# Mutational analysis of a nanobody designed against an Actinoallomurus FHA domain-containing protein

The target is an FHA domain-containing protein from Actinoallomurus.

Target sequence: MPAIAVQLAGVTSVFHDRFVIGTRRDCDLVLHDPDASPLHALLIPEGDGWQVEDMGSLRGVRVNGRLCTAAPLAKGDRLRLGGTTLVVVPILP

Starting nanobody, numbered sequentially rather than by an antibody scheme: QVQLQESGGGLVQAGDSLRLSCTTSGSISRFNIMGWFRQAPGEEREFGASILTNGYAFYADSVKGRFTISRDNAKNTVYLQMNSLKAEDTAVYYCAAMRSGTIDLASAYDYWGQGTQVTVSS

Modelled complex:
């Protein structure tokens, strides 16, 4: 089963299934960022890796500076949601 | 009912090695993340190491290079090899497990063993 590590401000969290990032308290990863959306991004296992999808956010999802509706994720990619930057590390099975 | 059982603790001298084991009563495959925390008297539980199903491991800076975590999925067992032990490694060592969450946060882990004492004398 593929896993992904997400690094935010020195803190590492690991997910093994699809998860939601946003400002709403019931997101799997909660952002405290006025420029992020309540339901901002969805991260989904795809094959042996991961992809990110924009959940209709106000500011969009950027992967390594590029605005994306959806994109595959590679080790070390920088995911920007509003004013928040995450480093993602997909971990091969 | 899921149970985690630690073993391998004891009294050793500084510089010695010790290997801890943690065996689960159910299939280890339902625990995507397993790890070891430790607690010295009067302190909070401190992250030591954790390991994913595929063998990818995370370590606290204080043990990196000295401790190695491994897992044997066929035996439903996780190991902590502790080398170059120091007096400051003296603690109760707890095995813990979860499906997903923050790696070094004890409150993220859903299942815990009873602990095994490790004492390192000078």

All complexes described here are computed models, and the binding outcomes drawn from them are predictions rather than measurements.

1. The first round introduces p.Gly101Arg in CDR3, and the variant is predicted to bind worse than the starting design, which remains the incumbent. Binder Gly101 forms a backbone-to-backbone hydrogen bond with target Val14, whereas the arginine variant cannot be placed reliably on the target. Such pairing draws the main chains close together and may leave little room for a long side chain.

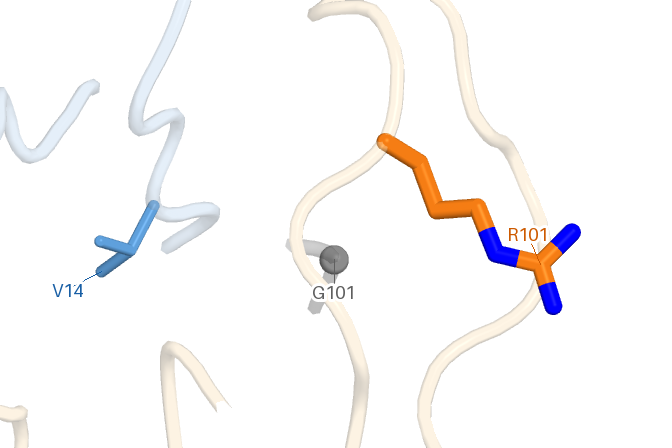
Mutation p.Gly101Arg is overlaid on the incumbent's pose near target Val14, with the old residue gray, the new side chain orange and the target blue. Here and below, any dashes link polar atoms that lie close in one sampled model; only those that persist from model to model count as bonds in the text.

2. In CDR2, p.Phe58Leu also gives worse predicted binding. Binder Phe58 rests against target Val14, and with leucine the model finds no dependable binding arrangement. Leucine is still hydrophobic, which suggests that the reach or flat face of the ring matters as well.

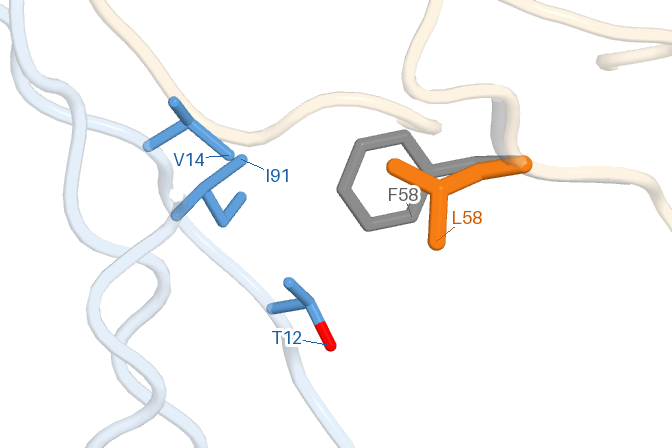
Mutation p.Phe58Leu is superimposed on the incumbent's pose beside target Thr12, Val14 and Ile91.

3. With p.Ser100Gly, the nanobody is predicted to bind worse. Ser100, in CDR3, lies against target Phe15 and hydrogen-bonds to the backbone of target His16; the variant's placement is uncertain. Glycine removes the side chain and adds backbone flexibility, either of which could unsettle the loop.

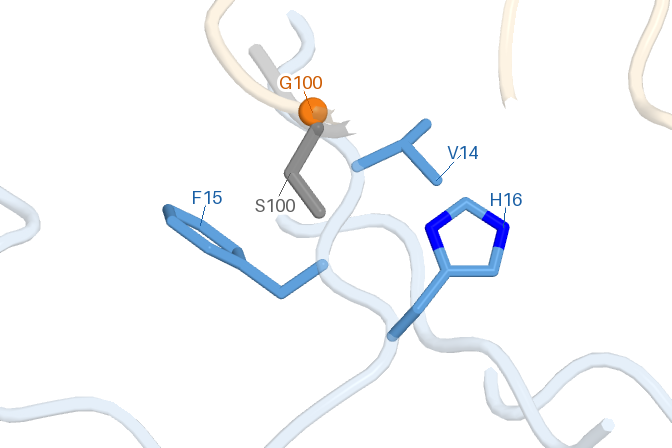
Mutation p.Ser100Gly is shown with target Val14, Phe15 and His16.

4. The mutation p.Ser100Thr is likewise predicted to worsen binding. Threonine keeps a hydroxyl, yet it yields no trustworthy complex in which to trace serine's contacts with target Phe15 and His16. A hydroxyl alone therefore seems insufficient, and the branch at threonine's beta carbon may fit poorly here.

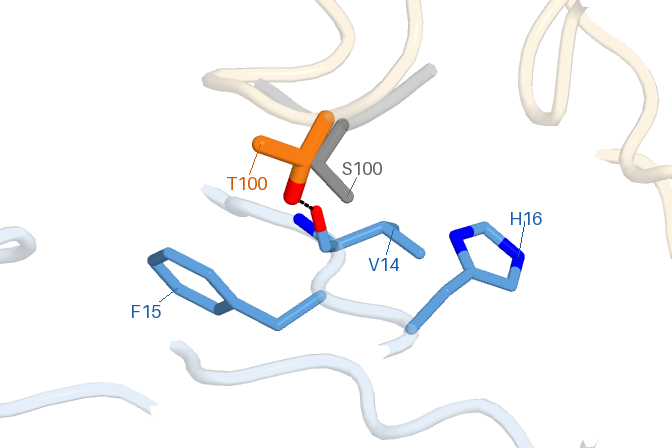
Mutation p.Ser100Thr appears beside target Val14, Phe15 and His16.

5. At the same position, p.Ser100Pro produces a variant expected to bind worse than the incumbent. Its position on the target is unresolved. Proline restricts the backbone and has no polar side chain to offer target His16, so both loop shape and hydrogen bonding plausibly suffer.

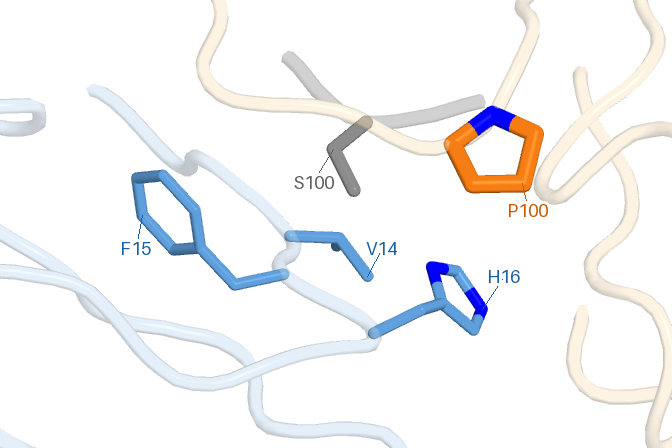
Mutation p.Ser100Pro is overlaid on the incumbent's pose with target Val14, Phe15 and His16.

6. Predicted binding is worse with p.Gly101Phe. Where glycine pairs with the backbone of target Val14, phenylalanine leaves the complex poorly defined. An aromatic residue thus fares like the charged one in round 1, pointing to side-chain bulk, or the loss of glycine's conformational freedom, as the likely difficulty.

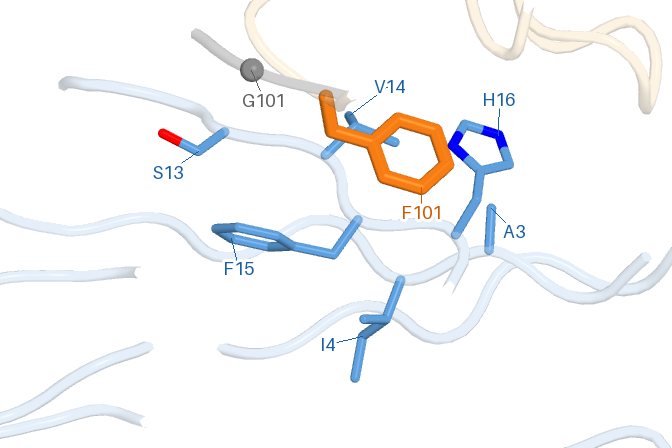
Mutation p.Gly101Phe is set on the incumbent's pose among target Ala3, Ile4 and Ser13 through His16.

7. The CDR2 variant p.Leu52Tyr is predicted to bind worse. Binder Leu52 sits against target Val14 and Ile91, a nonpolar surface suited to an aliphatic side chain. No reliable arrangement emerges with tyrosine, whose larger, rigid ring may crowd this patch or bring a hydroxyl where it has no partner.

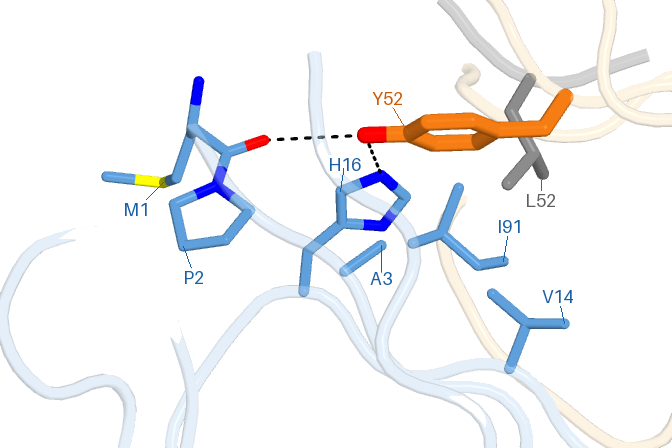
Mutation p.Leu52Tyr is shown amid target residues including Ala3, Val14, His16 and Ile91.

8. Introducing p.Leu105Pro in CDR3 makes modelled binding worse. Binder Leu105 has no persistent contact with the target, so a lost interaction does not explain why the variant cannot be positioned with confidence. The effect may be indirect, with proline distorting the preceding stretch of the loop.

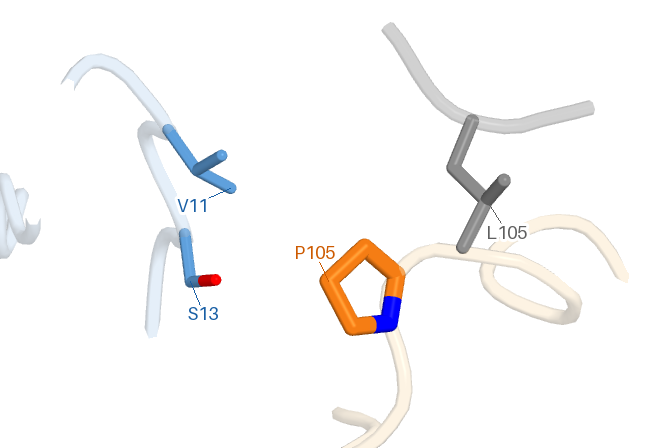
Mutation p.Leu105Pro is superimposed on the incumbent's pose near target Val11 and Ser13.

9. The p.Gly101Lys variant is predicted to bind worse. Glycine's backbone bond to target Val14 again gives way to an uncertain complex. Lysine is flexible, but it shares the outcome of arginine and phenylalanine, strengthening the inference that large side chains do not fit. Small replacements are untested.

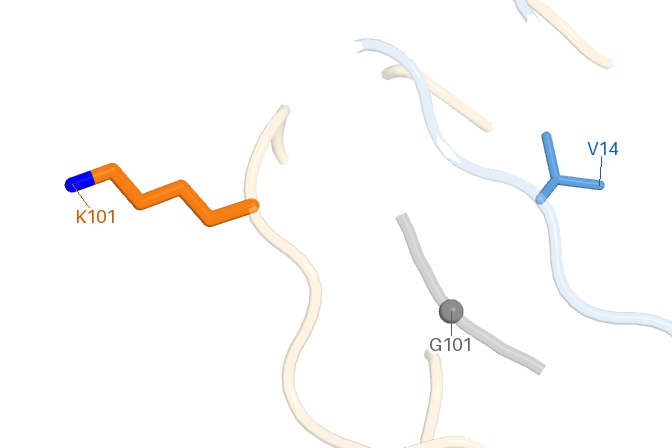
Mutation p.Gly101Lys is overlaid on the incumbent's pose next to target Val14.

10. With p.Thr102Ile in CDR3, predicted binding is worse, and the starting design remains the incumbent. Binder Thr102 hydrogen-bonds to target Ser13, while the variant has no well-defined placement. Isoleucine preserves the beta branch but lacks the hydroxyl, so the missing polar group is a likely cause, although added bulk may contribute.

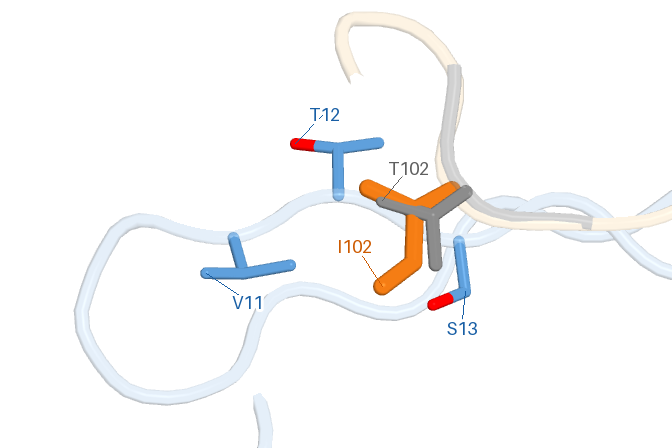
Mutation p.Thr102Ile appears with target Val11, Thr12 and Ser13.

11. The CDR3 variant p.Asp104Glu is predicted to bind far better and becomes the incumbent. Binder Asp104 makes no lasting target contact, but Glu104 lies against target Val11 and Thr12 and hydrogen-bonds to both the backbone and side chain of Thr12. Elsewhere, binder Phe58 gains contact with target Ala5, and binder Ile103 settles against target Thr12. Since the charge is unchanged, the benefit probably comes from the extra methylene, which lets the carboxylate reach the target strand.

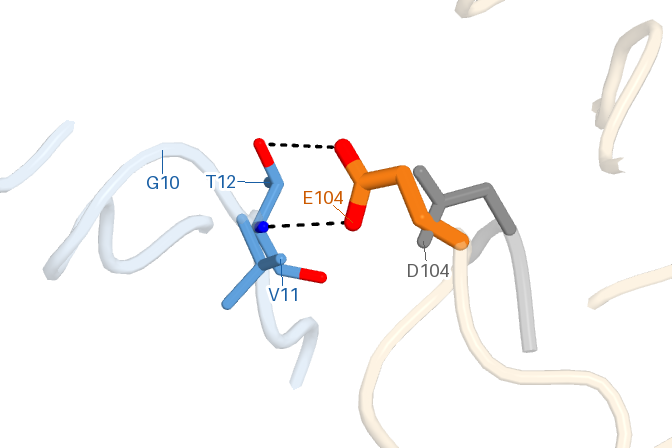
Mutation p.Asp104Glu is shown beside target Gly10, Val11 and Thr12.

12. Added to the Glu104 incumbent, p.Ile103Val worsens predicted binding and is not retained. Binder Val103 keeps the main-chain hydrogen bond with target Thr12 and still touches target Val14, but it loses isoleucine's packing against Thr12. With the backbone pairing intact, the shorter side chain appears to cover too little of the strand.

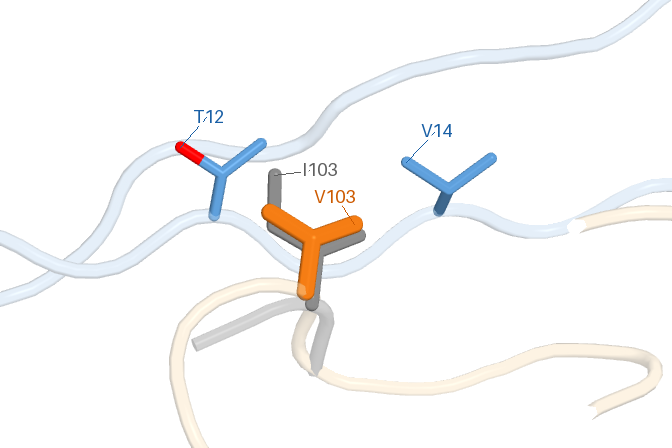
Mutation p.Ile103Val is drawn with target Thr12 and Val14.

13. The p.Phe58Tyr variant is predicted to bind worse than the incumbent. Binder Phe58 now contacts target Ala5, Thr12 and Val14, and tyrosine gives up Ala5. Binder Leu52 also loses target Ile91, and binder Glu104 loses its bond to the target Thr12 side chain. The added hydroxyl may shift how the nanobody sits; together with round 2, this suggests a preference for an unsubstituted aromatic ring.

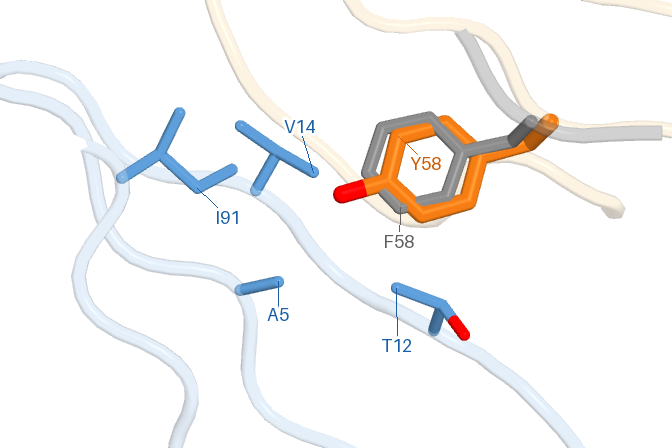
Mutation p.Phe58Tyr appears among target Ala5, Thr12, Val14 and Ile91.

14. With p.Leu105Tyr, the design is predicted to bind better, and the mutation joins Glu104 in the incumbent. Unlike leucine, which has no consistent target partner, Tyr105 leans on target Val11. Binder Glu104 loses its hydrogen bond to the target Thr12 side chain, but the new packing apparently outweighs this. Tyrosine offers a broad surface without the backbone restriction that proline imposes in round 8.

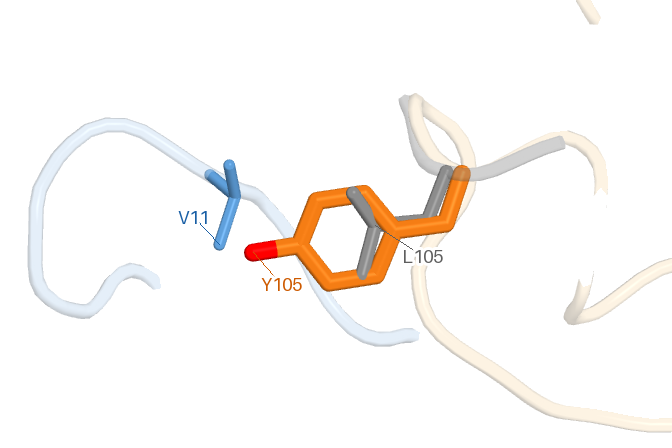
Mutation p.Leu105Tyr is shown next to target Val11.

15. Predicted binding is far better with p.Ser100Asp, which is carried forward alongside Glu104 and Tyr105. Binder Asp100 preserves serine's contact with target Phe15 and its bond to the target His16 backbone, and adds a hydrogen bond to the His16 side chain. The backbone bond from binder Arg99 to that histidine disappears. A carboxylate is a good acceptor for an imidazole NH and could also attract the ring if it is protonated. Set against glycine, threonine and proline, the result suggests a need for a short polar side chain without a beta branch.

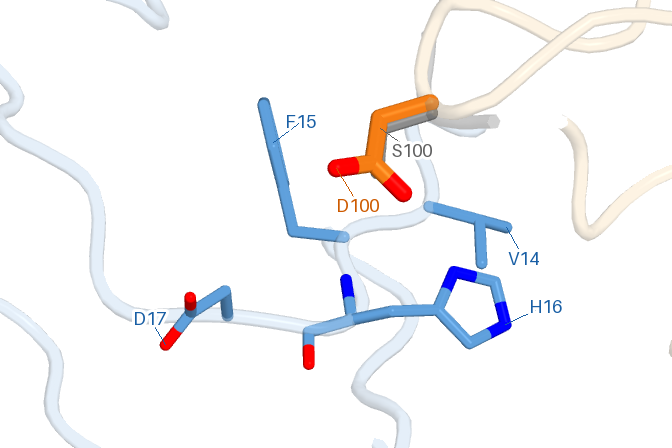
Mutation p.Ser100Asp is drawn with target Val14, Phe15, His16 and Asp17.

16. The CDR2 variant p.Tyr56Ile is predicted to bind worse, so the incumbent stands. Isoleucine touches target Ile91 just as tyrosine does, and the losses lie nearby. Binder Asn54 no longer bonds to the backbone of target Leu92 or rests on target Pro93, and binder Phe58 parts from target Ala5. The tyrosine ring may therefore help to position its CDR2 neighbours.

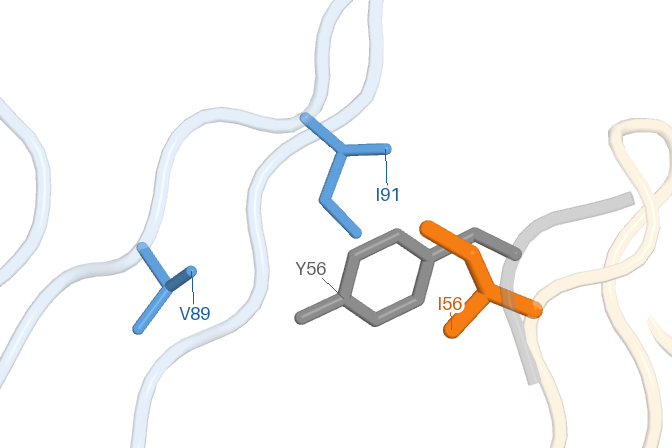
Mutation p.Tyr56Ile appears beside target Val89 and Ile91.

The best design overall is the incumbent from round 15, p.Ser100Asp + p.Asp104Glu + p.Leu105Tyr. It is predicted to bind far better than the starting nanobody, and its interface is modelled with confidence.

Final sequence: QVQLQESGGGLVQAGDSLRLSCTTSGSISRFNIMGWFRQAPGEEREFGASILTNGYAFYADSVKGRFTISRDNAKNTVYLQMNSLKAEDTAVYYCAAMRDGTIEYASAYDYWGQGTQVTVSS

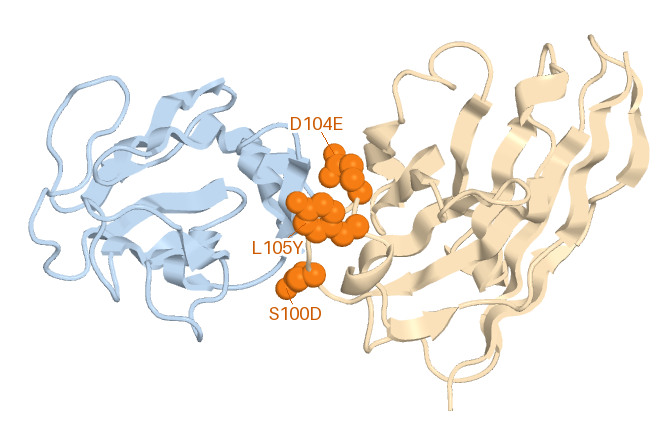
The final complex shows the target in pale blue and the binder in pale orange, with side chains that differ from the start as orange spheres.

The predictions favor a binder whose CDR3 runs along target Val11 to His16, with binder Gly101 and Ile103 pairing with the backbones of target Val14 and Thr12. Within this stretch they favor glycine at 101, threonine at 102 to bond with target Ser13, and the full length of isoleucine at 103. The largest predicted gains come from acidic residues on either side: aspartate at 100 for target His16, and glutamate at 104, long enough to reach target Thr12. Tyrosine at 105 adds cover for target Val11.

Beside this loop, the models favor keeping binder Leu52, Tyr56 and Phe58 over the nonpolar surface formed by target Ala5, Val14 and Ile91. Binder Asn32, Ile33 and Asn54 also make contacts, although their preferences are untested. The changes to avoid, on these predictions, are large side chains at 101, proline at 100 or 105, glycine or threonine at 100, and isoleucine at 102. Even conservative changes of size or polarity at the hydrophobic positions tested are predicted to weaken binding.